User: A tryptophan on a target helix is the most distinctive residue of this site, with both hydrophobic and charged residues around it. The target is a FlaD/E domain-containing archaeal flagella protein from Halobacteria, and the binder is a nanobody.

Target sequence: MSAEGEDRDARIEALGDRAREERERFDPPSDPDERALSYLREGLWPVLAVYIEARSSGERLSRAEHAALEDALNEWLELYALCYGVGIDSEFSVRETAELFVETHNIRDTAQLLTHVPARR

Starting nanobody: QVQLVESGGGLVQPGGSLRLSCAASGSLFSLNGMGWYRQAPGKQRELVAHITSKGTTNYADSVKGRFTISRDNAKNTVYLQMNSLKPEDTAVYYCNEDPSQSWEVVALFIDAFGSWGQGTQVTVSS

Modelled complex:
């Protein structure tokens, strides 16, 4: 296992652990936009960064790494939606989410387009 | 939750030096890259310096040899030492926690959040 692989595994594990911790102590925020942005900054974008890095460097994610990234992705999207009082059953693919992020260049737009939270209408 | 606080900007003569600091409060600091960015009036924001979680550094060509990025994981702090400052270095400087360890990825997605903090003003004027 390369030094990059060990570092990547630690990053994925930490992202999943942090999402679980946040879920366990989640309390509806007084400022949904501020909290939602923090979850995107601390959770969603880091998950996508791991995926995009692996794809651009030519290193392949293992099945276990890919599954763990997708689990973390969806936990962070559920937390994001909870900031606005919306429960979602999030089952997005990390690949499709990353592709959308590459198109938008904007993590907030990506989350909103995927989840439809908050409603734009 | 990660909060980032930039400090250390000011007014300085050409050829002078400044040291910027960026304190973070997140538990994932040691696993993330850190970057310094700047935006001059009327210009696009640019990545100036980046340091990986393992301490590897990269710099924009315009500052290479004059600026040094460093990190102190024990203090959750990243620094930018700016030497031999020039008028063209005048800008608001921002730090950011960069989840990617790749300069190319970070530089491509500079505006991923669509918003930035207040930053710290650096003015180089004779």
């Amino acid at each position: 296992m390369s030094a990059e692989g060990e570092d990547r595994d630690a990053r994925i594990e930490a992202l999943g652990d942090r999402a679980r911790e946040e879920r366990e102590r989640f309390d509806p925020p007084s400022d949904p936009d501020e909290r939602a942005l923090s979850y995107l900054r601390e959770g969603l974008w880091p998950v996508l960064a791991v995926y995009i890095e692996a794809r651009s460097s030519g290193e392949r994610l293992s099945r276990a790494e890919h599954a763990a990234l997708e689990d973390a992705l969806n936990e962070w999207l559920e937390l994001y939606a909870l900031c606005y009082g919306v429960g979602i059953d999030s089952e997005f693919s990390v690949r499709e989410t990353a592709e959308l992020f590459v198109e938008t260049h904007n993590i907030r737009d990506t989350a909103q387009l995927l989840t439809h939270v908050p409603a734009r209408r | 939750q990660v909060q980032l606080v930039e400090s250390g900007g000011g007014l300085v003569q050409p050829g002078g030096s400044l040291r910027l600091s960026c304190a973070a409060s997140g538990s994932l600091f040691s696993l993330n890259g850190m970057g310094w960015y700047r935006q001059a009036p009327g210009k696009q924001r640019e990545l100036v310096a980046h340091i990986t979680s393992k301490g590897t550094t990269n710099y924009a060509d315009s500052v290479k040899g004059r600026f040094t990025i460093s990190r102190d994981n024990a203090k959750n702090t990243v620094y930018l030492q700016m030497n031999s400052l020039k008028p063209e270095d005048t800008a608001v400087y921002y730090c950011n926690e960069d989840p990617s360890q790749s300069w190319e990825v970070v530089a491509l997605f500079i505006d991923a959040f669509g918003s930035w903090g207040q930053g710290t003003q650096v003015t180089v004027s004779s």

How does the nanobody meet the site?

Reply: All structures and outcomes here are computed, so each verdict reflects a predicted interface and not a measured affinity. Numbering runs sequentially along each chain, without an antibody scheme.

Most contacts come from the nanobody's CDR3 loop. Its Pro99, Phe109 and Phe113 surround that tryptophan, target Trp45, and Phe113 also reaches target Leu37, Leu40, Arg41 and Ile107. Binder Ser100 and Gln101 hydrogen-bond to target Glu53. Every swap is in CDR3, and each mutant is made from and compared with the running best, initially the starting nanobody.

User: What happens with N96K/A112L?

Reply: This mutant is computed to be strongly unfavorable. In the starting design, binder Asn96 hydrogen-bonds to target Arg41, while Ala112 rests against target Phe101 and forms a backbone-to-backbone hydrogen bond with target Ile107. The mutant cannot be placed reliably, so its new contacts are unknown. Charge repulsion from lysine or crowding from leucine could be responsible, and this pair cannot separate them.

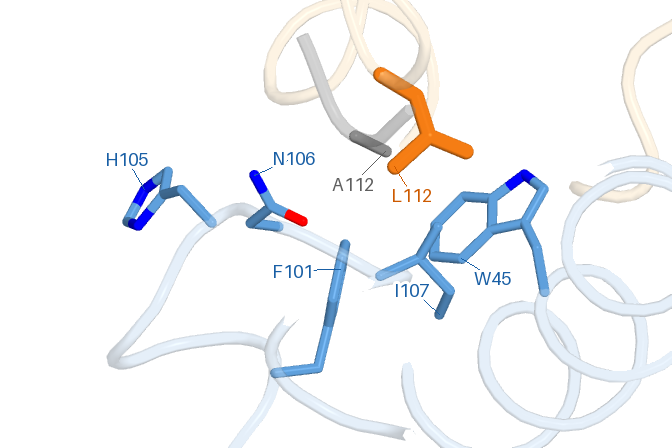
A112L beside target Trp45, Phe101 and Ile107, with the old side chain in gray, the new one in orange and target residues in blue. Only one of the repeated predictions is pictured each time, with dashes for its possible hydrogen bonds; the description keeps to bonds found in a majority of the models.

User: How does Q101S fare?

Reply: It is computed to be unfavorable. Binder Gln101 lies against target Arg11 and Glu53, and its backbone hydrogen-bonds to Glu53. With serine, the modelled placement is uncertain. The shorter side chain may cover less of this charged surface.

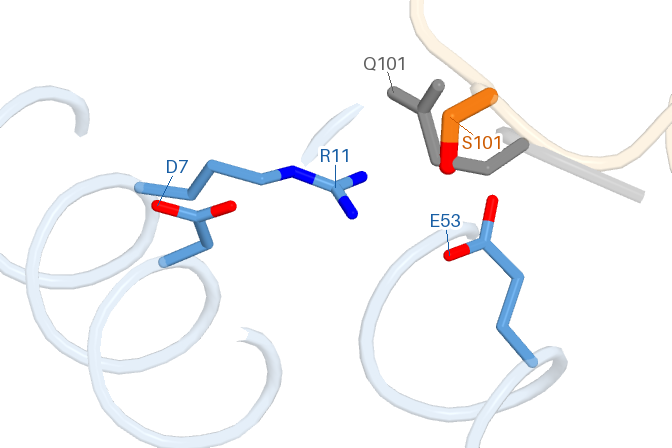
Q101S with target Asp7, Arg11 and Glu53.

User: And F109L?

Reply: The swap is computed to be highly unfavorable. Binder Phe109 nestles among target Trp45, Phe101, Val102 and His105, and no dependable arrangement emerges with leucine. Since leucine is also hydrophobic, this largely aromatic patch probably needs the size or flat face of the ring.

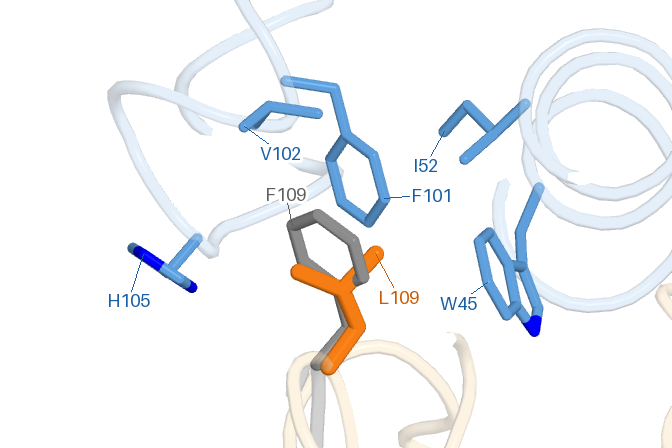
F109L among target Trp45, Phe101, Val102 and His105.

User: What about F109T?

Reply: Threonine, too, is computed to be strongly unfavorable. The model cannot settle how this mutant sits, so nothing can be said to replace the ring's contacts. A small, partly polar side chain would presumably leave even more of the patch uncovered.

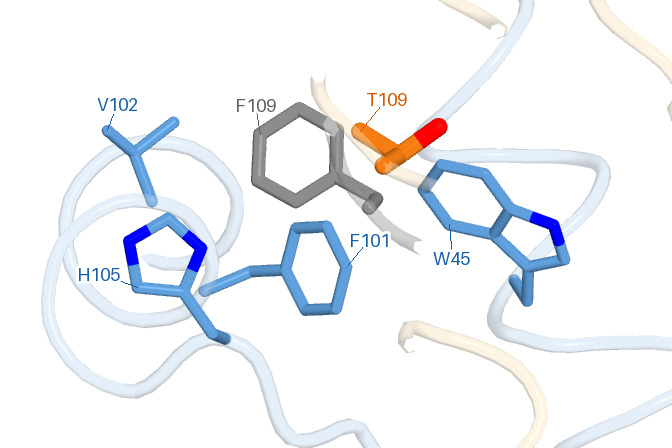
F109T beside target Trp45, Phe101, Val102 and His105.

User: How does N96H/F109I come out?

Reply: Together these swaps are computed to be very unfavorable. They replace both the binder's hydrogen-bond partner for target Arg41 and its ring beside target Trp45, and the resulting complex is poorly defined. That fits the other losses of Phe109, although neither swap is isolated here.

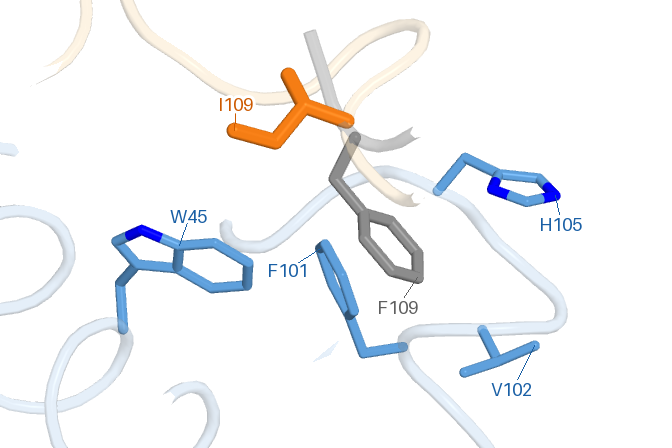
The F109I swap of this mutant, with target Trp45, Phe101, Val102 and His105.

User: What does N96K do alone?

Reply: By itself it is computed to be unfavorable, again without a trustworthy placement. A neutral amide that hydrogen-bonds to target Arg41 becomes a positive side chain, which the arginine may repel. The setback is smaller than with N96K/A112L, suggesting that Leu112 adds a cost in that pair.

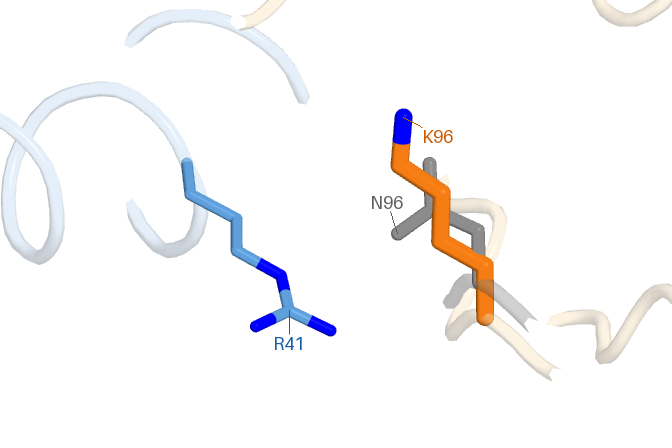
N96K near target Arg41.

User: What is the result for P99A/S100A?

Reply: The pair is computed to be favorable and becomes the running best. Binder Pro99 touches target Trp45, Pro46 and Ala49, whereas Ala99 keeps only Pro46, along with the backbone hydrogen bond to target Arg11. Ala100 gives up serine's hydrogen bond to target Glu53 and just grazes the helix.

Elsewhere, binder Asp98 gains a hydrogen bond to target Trp45, the backbone of binder Ser102 gains one to Glu53, and binder Val105 trades target Ile52 for Trp45. The loop may be settling differently, but the credit belongs to the pair.

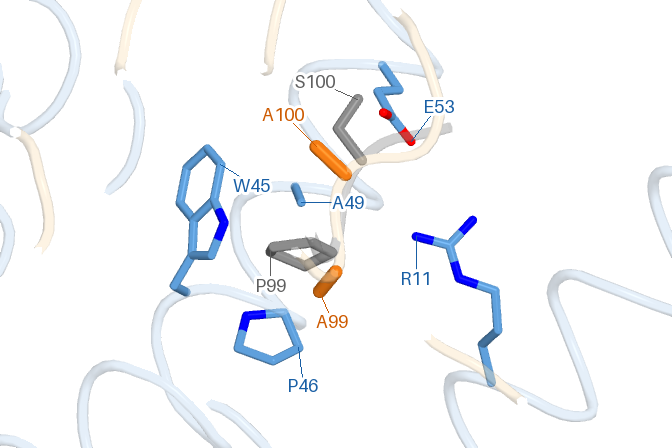
P99A/S100A with target Arg11, Trp45, Pro46, Ala49 and Glu53.

User: What comes of A112V?

Reply: This swap is computed to be strongly favorable, and it is carried forward. Binder Val112 keeps alanine's contact with target Phe101 and the backbone bond to target Ile107, and now also presses against Trp45 and Ile107. A compact branched side chain seems to fill this hydrophobic space, where the longer leucine may not fit, though leucine appears only with N96K on the starting design.

Binder Leu28 now touches target Glu42, Val105 regains target Ile52, and Phe113 meets target Leu37. Binder Lys54 loses its contact with target Asp7, and Ala99 its bond to target Arg11.

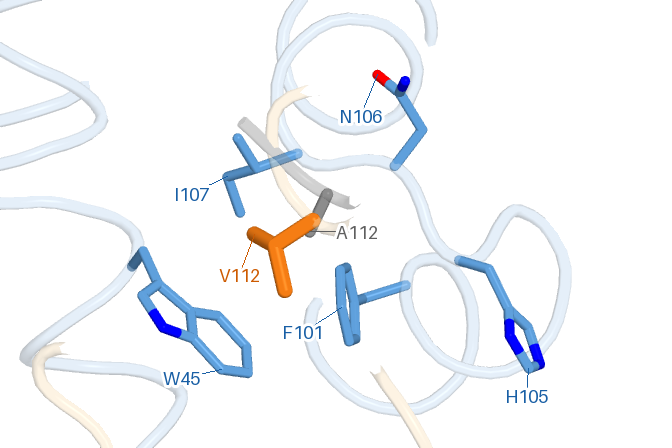
A112V beside target Trp45, Phe101 and Ile107.

User: How about D98V?

Reply: Valine here is computed to be highly unfavorable. Binder Asp98 hydrogen-bonds to target Trp45, presumably through the indole NH. Val98 has no side-chain acceptor and makes no lasting contact with the target. Binder Lys54 regains target Asp7, and binder Ala99 and Gln101 regain target Arg11, but these apparently do not compensate.

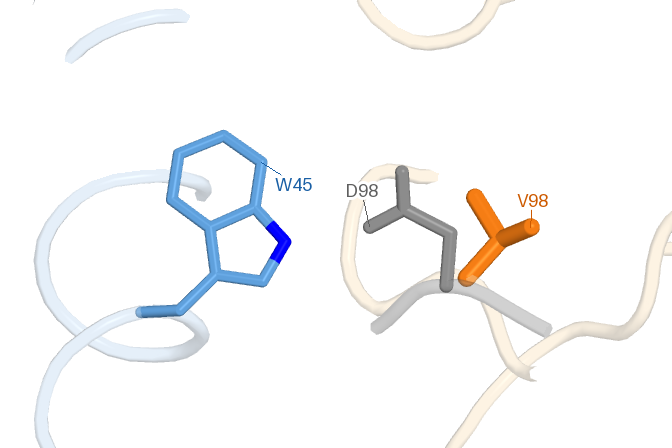
D98V near target Trp45.

User: What does S102Q do?

Reply: It is computed to be favorable, so it joins the running best. Binder Ser102 already touches target Glu53 and bonds to it through its own backbone. Gln102 retains both interactions and adds a hydrogen bond to the backbone of Glu53. The longer neutral amide probably reaches a partner that serine cannot.

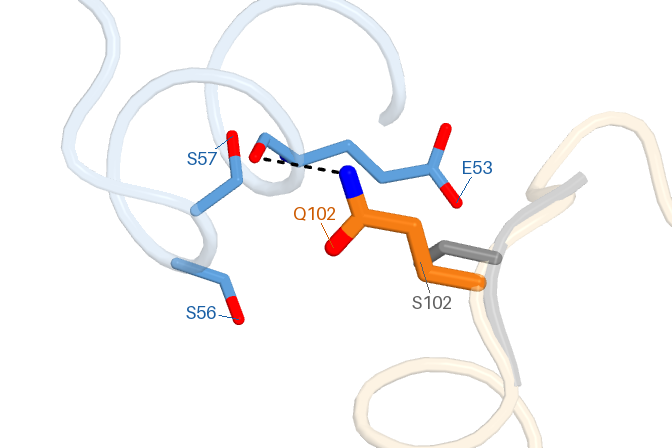
S102Q beside target Glu53, Ser56 and Ser57.

User: And D98L?

Reply: This mutant is computed to be strongly unfavorable. Binder Leu98 loses the hydrogen bond to target Trp45 and finds no consistent contact in its place. Leucine and valine give the same result, suggesting that this side of the tryptophan calls for a polar acceptor.

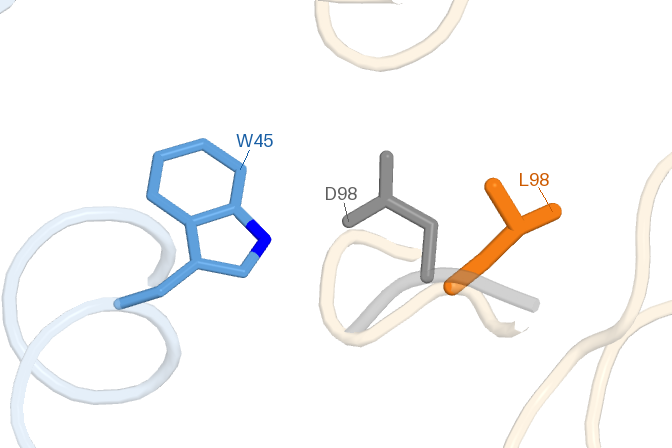
D98L near target Trp45.

User: How does V105T compare?

Reply: Against the running best, it is computed to be unfavorable. Binder Val105 touches target Ile52 and Glu53, but Thr105 holds only Glu53. The two side chains have similar shapes, so the likely cause is replacing a methyl with a hydroxyl beside the nonpolar isoleucine.

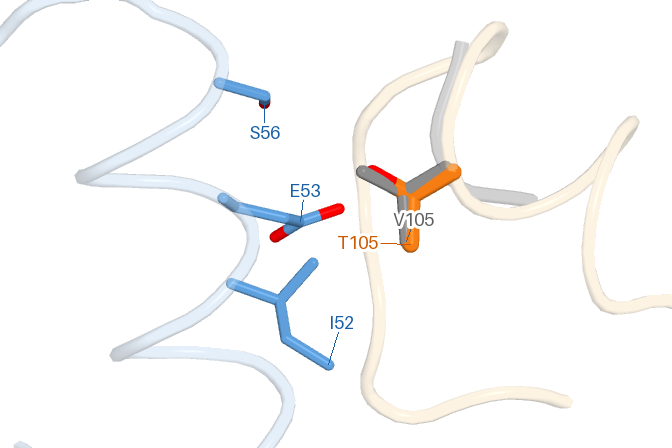
V105T with target Ile52, Glu53 and Ser56.

User: What happens with A100T/L108R?

Reply: The combination is computed to be very unfavorable. Binder Ala100 only brushes target Trp45, Ala49 and Glu53, while Thr100 sits firmly against them. Binder Leu108 skims target His105, and Arg108 skims His105 and Val102. These contacts do not explain the drop. Crowding at 100 or the new charge at 108 could contribute.

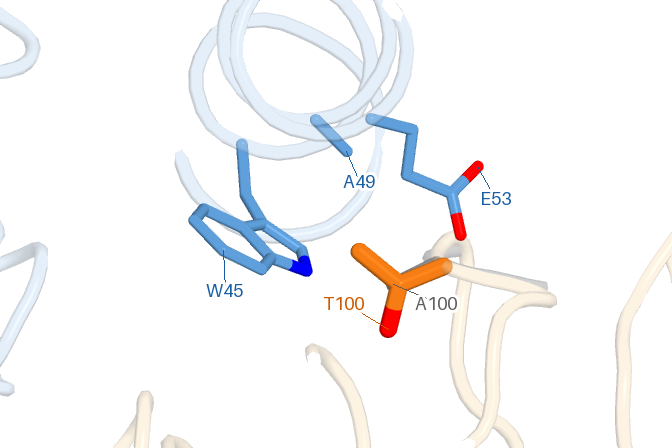
The A100T swap of this mutant, with target Trp45, Ala49 and Glu53.

User: What about A99P?

Reply: Restoring proline is computed to be unfavorable. Binder Ala99 touches target Pro46, and Pro99 adds contact with target Trp45 and a backbone hydrogen bond to target Arg11. Added contacts do not account for a poorer result, but proline's rigid backbone may constrain the loop. In this background, alanine at 99 has a benefit of its own.

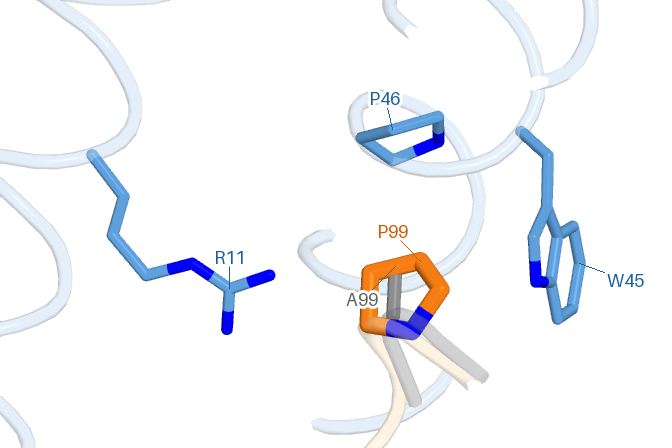
A99P with target Arg11, Trp45 and Pro46.

User: What is the outcome of Q101D?

Reply: Aspartate is computed to be unfavorable. Binder Asp101 keeps glutamine's backbone bond to target Glu53 and gains a salt bridge with target Arg11, but it also puts a negative charge close to Glu53. Binder Asn96 and Glu97 pick up contacts with target Arg41. Repulsion may outweigh these gains, and aspartate, like serine, lacks glutamine's length.

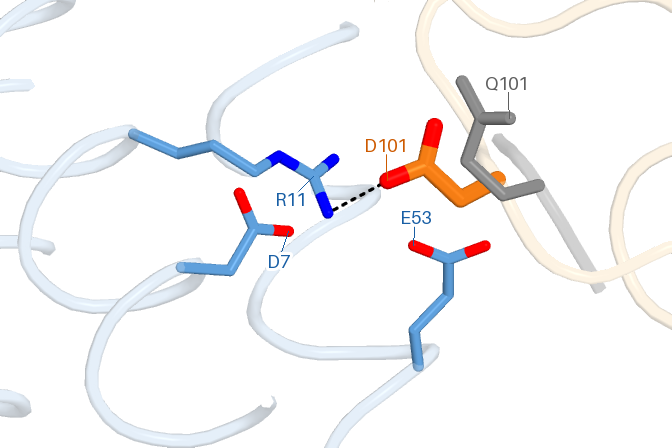
Q101D with target Asp7, Arg11 and Glu53.

User: And L108Q?

Reply: It is computed to be about neutral, and the running best keeps leucine. Either side chain at binder position 108 makes only glancing contact with target His105, so the position seems peripheral. This hints that Thr100 is the problem in A100T/L108R, although glutamine does not test arginine's charge.

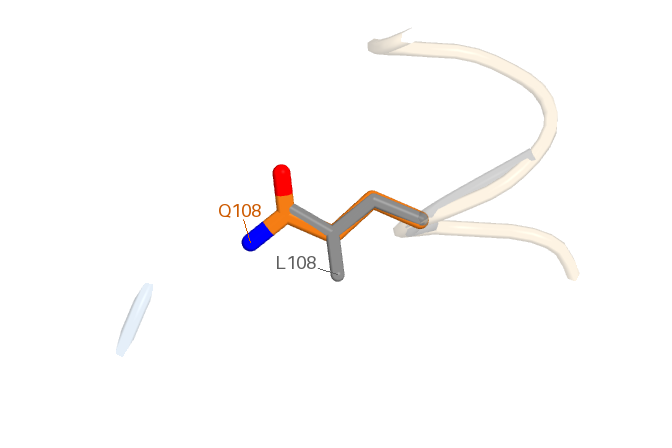
L108Q, with no target residue close enough to be drawn.

User: Which design is best overall?

Reply: The nanobody carrying P99A/S100A/S102Q/A112V is computed to be far more favorable than the start, and its interface is predicted with confidence. Alongside its CDR3 contacts, Lys54 in CDR2 forms a salt bridge with target Asp7.

Final nanobody: QVQLVESGGGLVQPGGSLRLSCAASGSLFSLNGMGWYRQAPGKQRELVAHITSKGTTNYADSVKGRFTISRDNAKNTVYLQMNSLKPEDTAVYYCNEDAAQQWEVVALFIDVFGSWGQGTQVTVSS

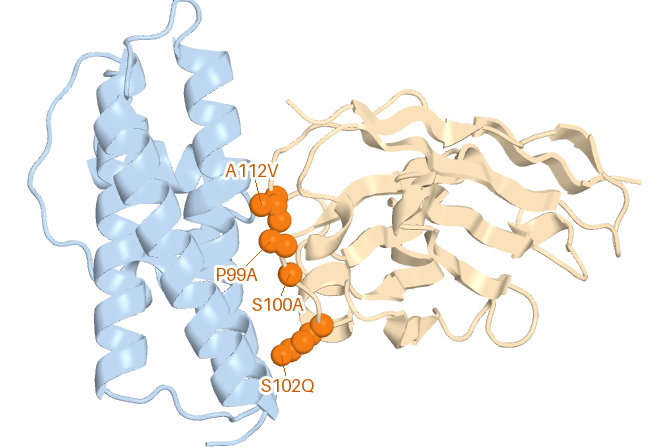
The whole final complex, with the target in pale blue, the binder in pale orange and side chains that differ from the start as orange spheres.

User: What does this target want from a binder?

Reply: The predictions favor hydrophobic cover around target Trp45, Phe101 and Ile107, plus a hydrogen-bond acceptor for the tryptophan. On the binder, that means an aromatic ring at 109, a compact valine at 112 and aspartate at 98. Phe113 also contacts this region broadly, though no swap tests it.

Along the target helix, they favor alanines at binder positions 99 and 100, neutral glutamines at 101 and 102 beside target Glu53, and a nonpolar valine at 105 against target Ile52. Position 108 accepts leucine or glutamine.

The things to avoid, by these predictions, are a smaller nonaromatic side chain at 109, an aliphatic one at 98, proline at 99, a short or acidic residue at 101, a hydroxyl at 105, and lysine at 96 near target Arg41.